Substitutions in a nanobody directed at BofL

The binding site on BofL, a protein from tailed bacteriophages (Caudoviricetes), poses a problem of mixed chemistry. Acidic side chains lie among tyrosines and aliphatic groups on a surface of strands and loops, so a binder must cover nonpolar patches while providing partners for nearby charges and polar groups.

The target sequence was: MRLYQAEHDNCEQYEDNYSYRENKVYTNKDNLIKRIKEEGYEEKRSGYLQDGYIYYHKDNIEDVPLFKEDMIIIHELEIVKENT

The starting nanobody sequence was: QVQLVETGGGLVQPGGSLRLSCTASGFIYNIRKMRWVRQAPGKGLEWLSGINLIIDRKTYADSVKGRFTISRDNAKNTLYLQMNSLQPDDTAVYFCAANAAPDSGTPPPGRNKAYWGQGTQVTVSS

Co-folded model of the target and the binder:
Amino acid sequence: MRLYQAEHDNCEQYEDNYSYRENKVYTNKDNLIKRIKEEGYEEKRSGYLQDGYIYYHKDNIEDVPLFKEDMIIIHELEIVKENT
Amino acid sequence: QVQLVETGGGLVQPGGSLRLSCTASGFIYNIRKMRWVRQAPGKGLEWLSGINLIIDRKTYADSVKGRFTISRDNAKNTLYLQMNSLQPDDTAVYFCAANAAPDSGTPPPGRNKAYWGQGTQVTVSS
Repeated sequence: MRLYQAEHDNCEQYEDNYSYRENKVYTNKDNLIKRIKEEGYEEKRSGYLQDGYIYYHKDNIEDVPLFKEDMIIIHELEIVKENT
Repeated sequence: QVQLVETGGGLVQPGGSLRLSCTASGFIYNIRKMRWVRQAPGKGLEWLSGINLIIDRKTYADSVKGRFTISRDNAKNTLYLQMNSLQPDDTAVYFCAANAAPDSGTPPPGRNKAYWGQGTQVTVSS
């Protein structure tokens, strides 16, 4: 089973740079993407990776400390089997 | 672990140019941002320029804007700093630094981990 988690980064360059992972994880990637887009993020492709690394971007955010701008990357998580 | 290695420093006359390189190696998957910082003799660290690798955004300190240019070669995992119109007060050790995002299994939110190179000396003298 695959799990999906959003990582947020405030796009600051140096001392004020802050990032975190959301506490919630999703079993359906499309549902996570849908929620992100409904919150006003735009899907964009990064030039960092040749395969079109996808991120979600929002700027002009008001009344959120440290996050006047936000970037989301979705991570796929691996479930580790235990006690087998 | 990430290693950063700066090269390209040296002696140059006033008005001259140099290009610094910073090559990243090791586990670089989580590197999100890179920057150049310098330290002149007897002074503190001065941030010069940075790049957000994901959104490809470049920023510059006012002191170097228009003279220095940051760029990156993704295929070589190499960051560059082109320095033009160099003057004696640009004499410093120049460092490359990088911020990495937290690992996927990270507990509570934390500051992004920073990695630093060993520095390369730039001397501007007649």

Numbering is sequential along each chain and follows no antibody scheme; CDR1, CDR2 and CDR3 are the binder's recognition loops. All interfaces were computer models, and the effects on binding were predicted from them, not measured. Each variant was built on and compared with the best design so far, called the working design.

The first variant carried G50A in CDR2, where the binder's Gly50 only grazed target Gln13. Predicted binding moved downward, and the starting design was retained. The alanine variant could not be placed on the target with confidence, which suggested that even a methyl group was hard to accommodate here.

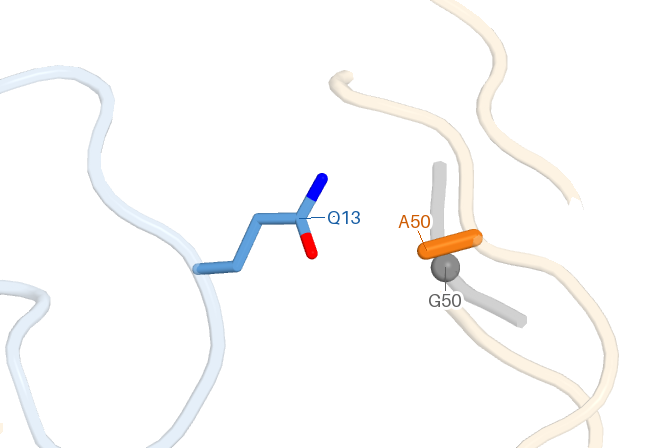
The G50A site with target Gln13, showing the old side chain in gray, the new one in orange and target residues in blue. Each close-up shows one of several predicted models, with close polar atoms joined by dashes; only those that persist from model to model count as bonds in the text.

G50I replaced the same glycine beside target Gln13 with a branched, nonpolar residue. So edited, the binder was expected to bind less strongly, and glycine stayed. No reliable complex emerged. The position may have lacked room for a side chain, or required a backbone shape that glycine adopts most easily.

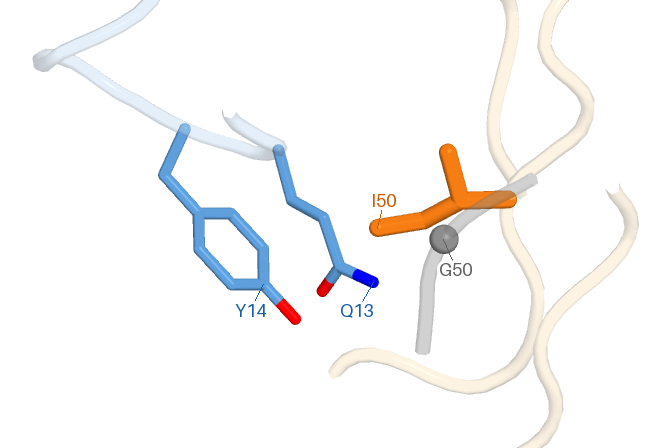
The G50I site with target Gln13 and Tyr14.

R32T altered CDR1, where Arg32 formed a salt bridge with target Glu7 and rested against target Ile73. The computed outcome, relative to the working design, was a loss, so arginine was kept. The variant's placement was uncertain, but threonine is short and uncharged and probably could not replace the pairing with the glutamate.

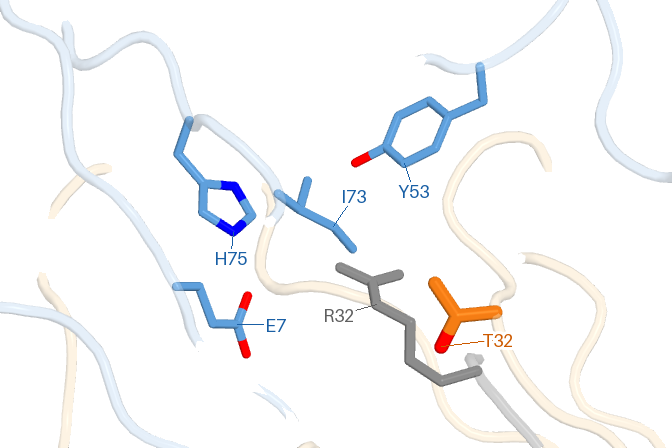
The R32T site with target Glu7, Tyr53, Ile73 and His75.

N99Q and G110M were introduced together in CDR3. Asn99 had made marginal contact with target Gln13 and Asn17, and Gly110 with target Ser19. The pair helped predicted binding and entered the working design. Gln99 hydrogen-bonded to target Asn17, and the Met110 backbone bonded to the backbone of target Ser19. Elsewhere, binder Tyr29 and Lys33 gained hydrogen bonds to target Tyr53 and Asn17, respectively, and binder Pro102 settled against Ser19. This fuller polar network plausibly explained the gain, although neither substitution could be credited separately.

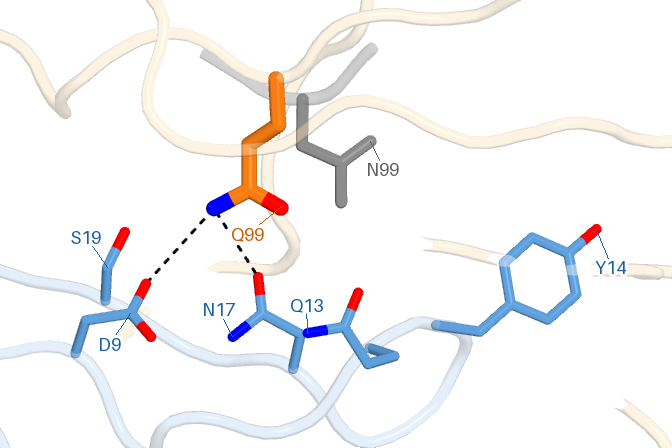
The N99Q site with target Asp9, Gln13, Tyr14, Asn17 and Ser19.

P102L changed a CDR3 proline that lay against target Glu7, Ser19 and Tyr20 and made a backbone hydrogen bond to target Arg21. With leucine present, the binder's hold was predicted to loosen, and the variant was dropped. Its contacts could not be assigned reliably. Proline's ring restricts the backbone and may have held the loop in a shape suited to this strand.

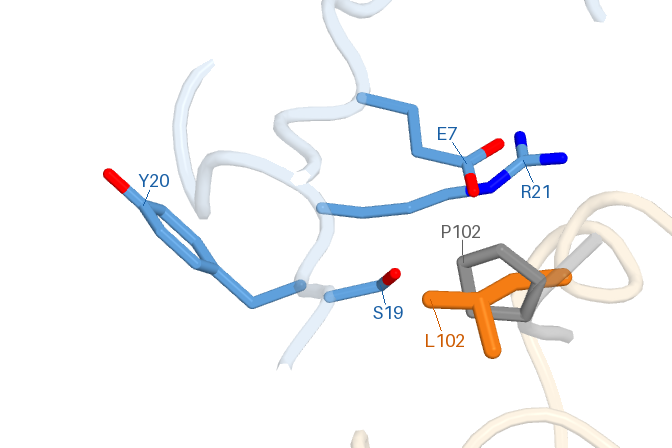
The P102L site with target Glu7, Ser19, Tyr20 and Arg21.

S104W put tryptophan in place of a CDR3 serine that lightly contacted target Gln5 and Arg21. Taken on its own, it appeared to disfavor modelled binding strongly and was rejected. No dependable binding arrangement was obtained, possibly because the indole ring was too large for the space beside these strands.

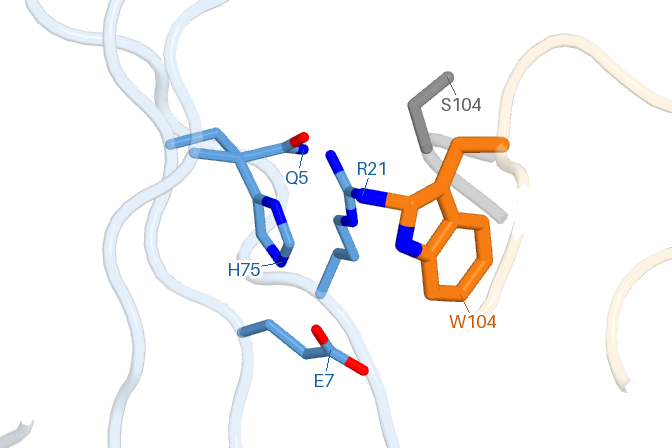
The S104W site with target Gln5, Glu7, Arg21 and His75.

S104R exchanged that same serine, near target Gln5 and Arg21, for arginine. Predicted binding moved sharply downward, so Ser104 remained. The complex was again poorly defined. Repulsion from target Arg21 may have contributed, but bulk was the simpler explanation because it also covered tryptophan.

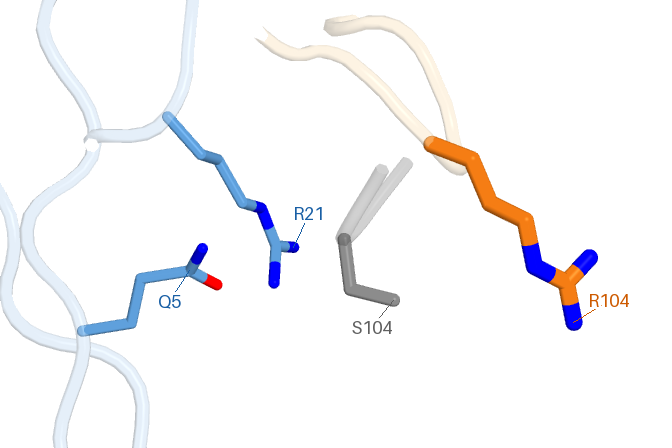
The S104R site with target Gln5 and Arg21.

R35Y replaced a CDR1 arginine that leaned on target Tyr14. With this substitution the binder was expected to bind more strongly, and it was carried forward. Tyr35 preserved the contact and added a hydrogen bond to the Tyr14 backbone, suggesting that a ring bearing a hydroxyl suited this target loop. Binder Asn74 also gained a bond to the backbone of target Gly47, while the bonds from binder Tyr29 to target Tyr53 and from binder Gln99 to target Asn17 disappeared.

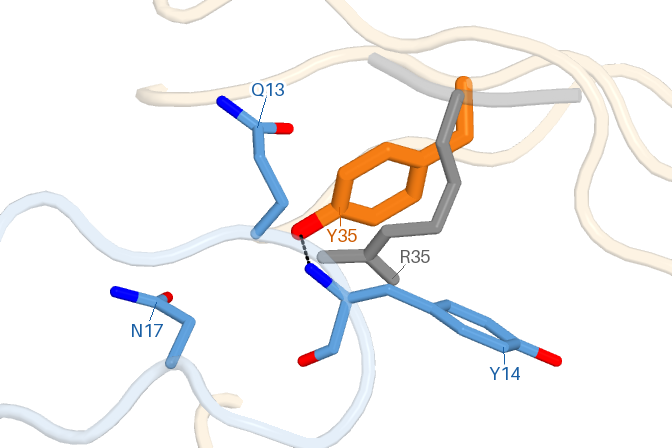
The R35Y site with target Gln13, Tyr14 and Asn17.

P102Y returned to the CDR3 proline that contacted target Glu7, Ser19, Tyr20 and Arg21. Against the working design, the computed outcome was a loss, and proline was retained. Tyr102 made a backbone hydrogen bond to target Ser19 but lacked the proline's packing and its bond to Arg21. Together with the leucine result, this implied that proline's compact, constrained shape mattered more than added nonpolar surface.

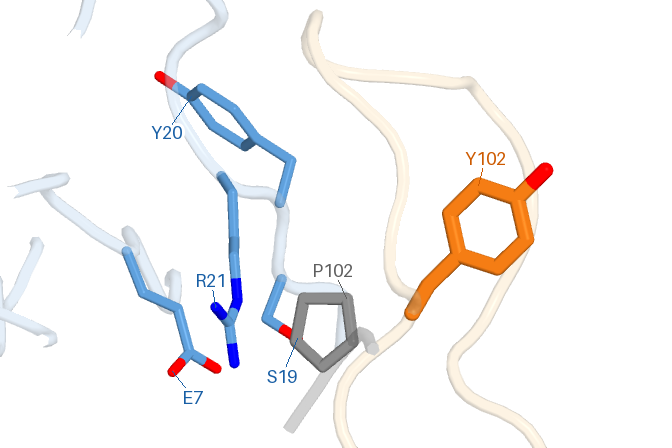
The P102Y site with target Glu7, Ser19, Tyr20 and Arg21.

L53Y altered CDR2, where the binder's Leu53 sat against target Tyr48. The change hurt predicted binding and was not kept. The new tyrosine only skimmed target Ser46, Tyr48 and Leu49, and binder Asn74 and Pro102 lost their hydrogen bonds to target Gly47 and Arg21. Some packing was gained elsewhere, but leucine apparently fitted this spot better than the larger, flat ring.

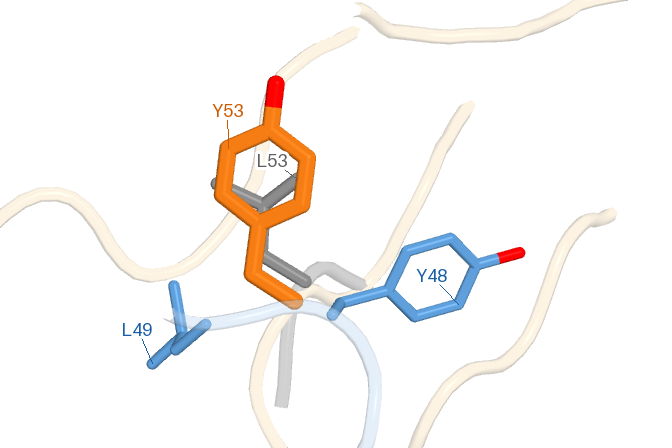
The L53Y site with target Tyr48 and Leu49.

N112Q added one methylene to a CDR3 side chain that hydrogen-bonded to target Ser19. With glutamine present, the modelled hold tightened, and the variant became the working design. Gln112 bonded to both the side chain and the backbone of Ser19, probably because its amide reached farther. Binder Thr59 also gained a hydrogen bond to target Gln13, while binder Val37 and Pro102 gained packing against target Tyr14 and Arg21, respectively.

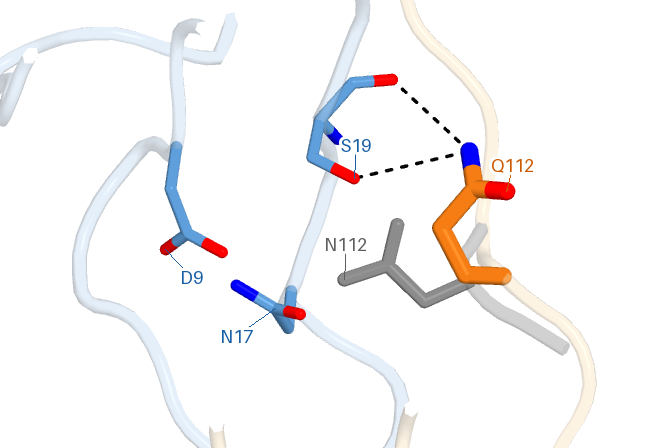
The N112Q site with target Asp9, Asn17 and Ser19.

R111K changed a CDR3 arginine that lay along target Glu15 and Tyr18, hydrogen-bonding to the Glu15 backbone and to Tyr18. By itself, the substitution appeared roughly neutral for predicted binding, and Arg111 stayed. Lysine kept the bond to Glu15 and the packing against Tyr18, which suggested that arginine's additional contacts contributed little.

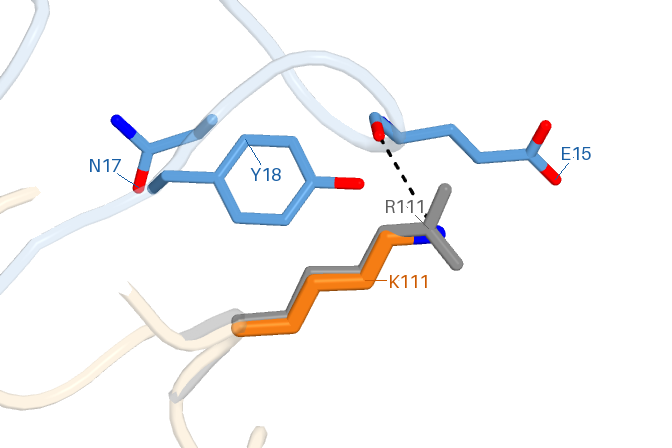
The R111K site with target Glu15, Asn17 and Tyr18.

D103S replaced a CDR3 aspartate that was only just in contact with target Arg21. The predicted direction for binding was downward, and aspartate was retained. Serine made similarly faint contact, so the local interactions did not explain the result. Bonds from binder Thr59 to target Gln13 and from binder Gln112 to the target Ser19 backbone were lost, hinting at an indirect effect on how the binder sat.

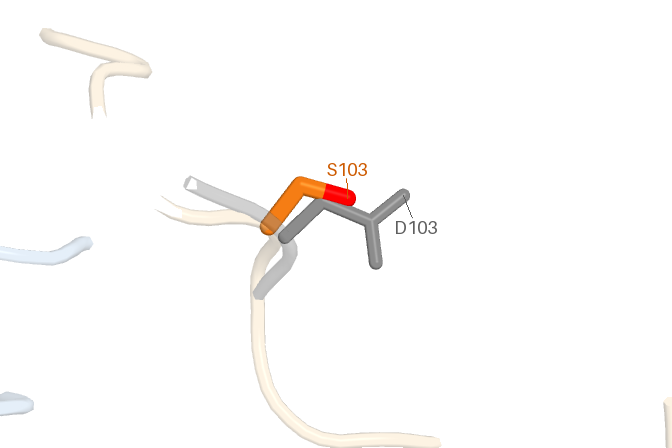
The D103S site, with no target residue close enough to be drawn.

Y35V in CDR1 was combined with G50S in CDR2. Tyr35 had rested on target Tyr14, and Gly50 had brushed target Gln13. The doubly substituted binder was expected to bind far less strongly and was discarded. It yielded no trustworthy complex. Lost aromatic contact and crowding at position 50 were both plausible causes, but their shares could not be separated.

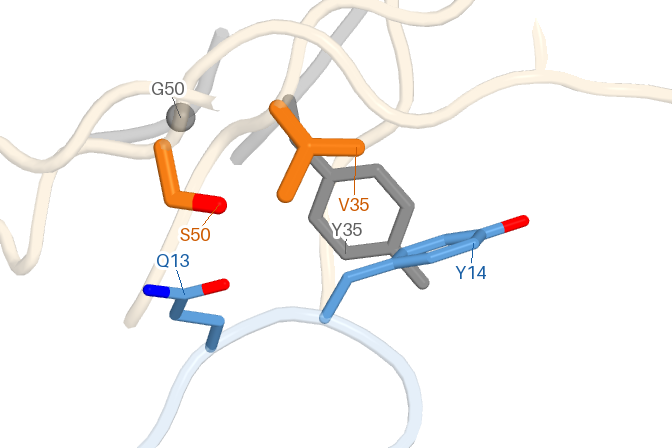
The Y35V and G50S sites with target Gln13 and Tyr14.

I55L moved the branch point of a CDR2 side chain that nestled against target Cys11 and Tyr55. Compared with the working design, the computed outcome was essentially even, and Ile55 remained. Leucine kept both contacts and reached target Met71, while binder Thr59 lost its bond to target Gln13. This patch seemed to accept either aliphatic shape.

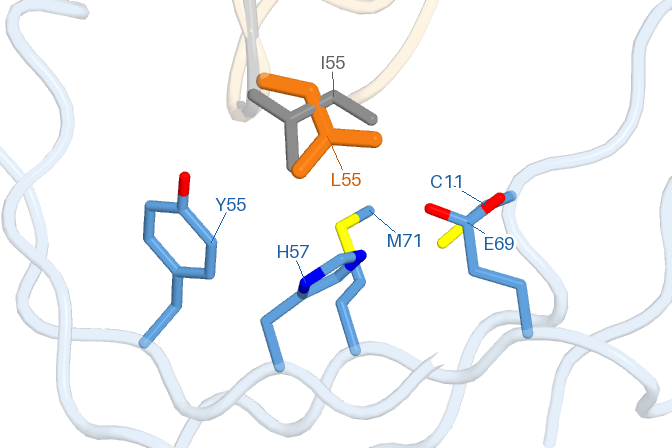
The I55L site with target Cys11, Tyr55, His57, Glu69 and Met71.

M110R placed a charge at a CDR3 position whose backbone was hydrogen-bonded to that of target Ser19. The change was about neutral for predicted binding, and methionine was kept. Arg110 made the same bond, consistent with a main-chain contact that depended little on which of these side chains was present.

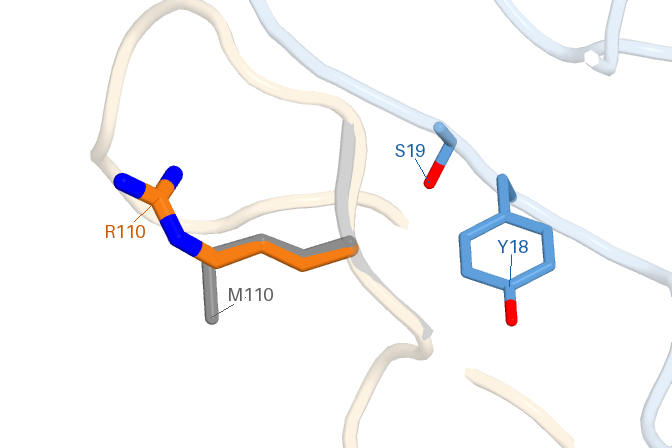
The M110R site with target Tyr18 and Ser19.

G50K in CDR2 was paired with P108L in CDR3. Gly50 had made slight contact with target Gln13, as had Pro108 with target Ser19 and Tyr20. With both substitutions present, the hold was predicted to loosen greatly, and neither was adopted. The binder's position could not be established. Lysine at position 50 was a likely cause given the earlier results there, although a contribution from Leu108 could not be excluded.

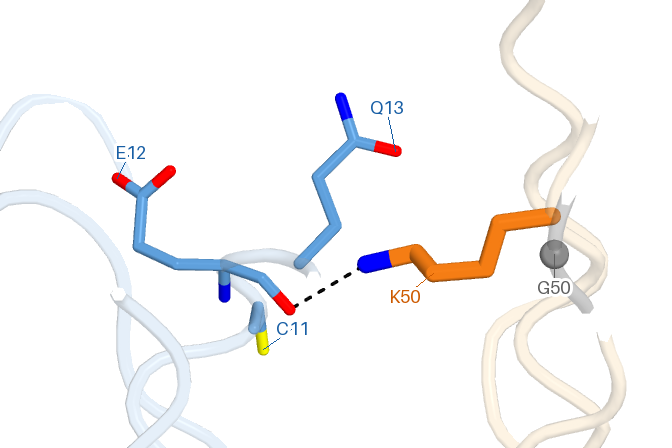
The G50K site with target Cys11, Glu12 and Gln13.

P108T changed only that CDR3 proline on the fringe of target Ser19 and Tyr20. Taken on its own, it appeared to favor modelled binding and was adopted. Threonine's own contacts were just as slight, but binder Thr106 gained a backbone-to-backbone hydrogen bond with target Arg21. Replacing the proline may have freed the loop to align with the target strand.

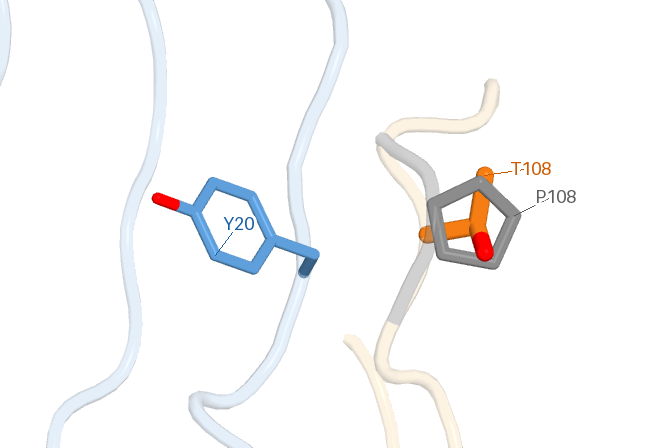
The P108T site with target Tyr20.

The best design overall combined R35Y, N99Q, P108T, G110M and N112Q. Its interface was modelled with confidence, and its predicted binding was far better than that of the start.

Its sequence was: QVQLVETGGGLVQPGGSLRLSCTASGFIYNIRKMYWVRQAPGKGLEWLSGINLIIDRKTYADSVKGRFTISRDNAKNTLYLQMNSLQPDDTAVYFCAAQAAPDSGTPTPMRQKAYWGQGTQVTVSS

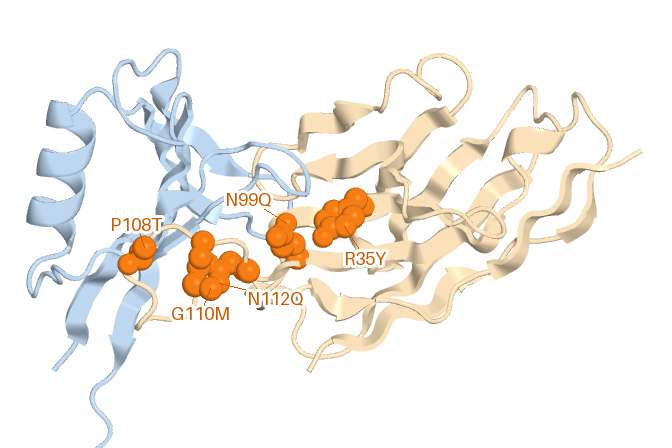
The whole final complex, with the target in pale blue, the binder in pale orange and side chains that differ from the start as orange spheres.

Overall, the predictions favored a CDR3 that hydrogen-bonded along the target strand from Ser19 to Arg21. The backbones of binder residues 106 and 110 and the amide of Gln112 supplied such bonds, with proline preferred at 102 and threonine preferred over proline at 108. Binder position 110 accepted methionine or arginine, and 111 accepted arginine or lysine beside target Glu15 and Tyr18. The separate value of Gln99 remained unknown.

Elsewhere, the favored model met target acids with bases: binder Arg32, Lys33 and Arg57 paired with target Glu7, Asp9 and Glu69, although only Arg32 was varied. Binder Tyr35, Val37 and Trp47 gathered around target Tyr14. Aliphatic CDR2 residues covered other nonpolar surfaces, with Leu53 on target Tyr48, Ile54 against a patch including target Tyr53, Met71 and Ile73, and isoleucine or leucine at 55 on target Cys11 and Tyr55.

The predictions argued against adding a side chain at binder Gly50, placing bulky residues at 102 or 104, putting tyrosine at 53, or trading Arg32 or Asp103 for a small neutral residue. Sparse contact did not mean that a position was free to change. The favored binder kept positions 50 and 104 small, preserved its salt bridges and nonpolar packing, and offered hydrogen-bond partners to the target's backbone.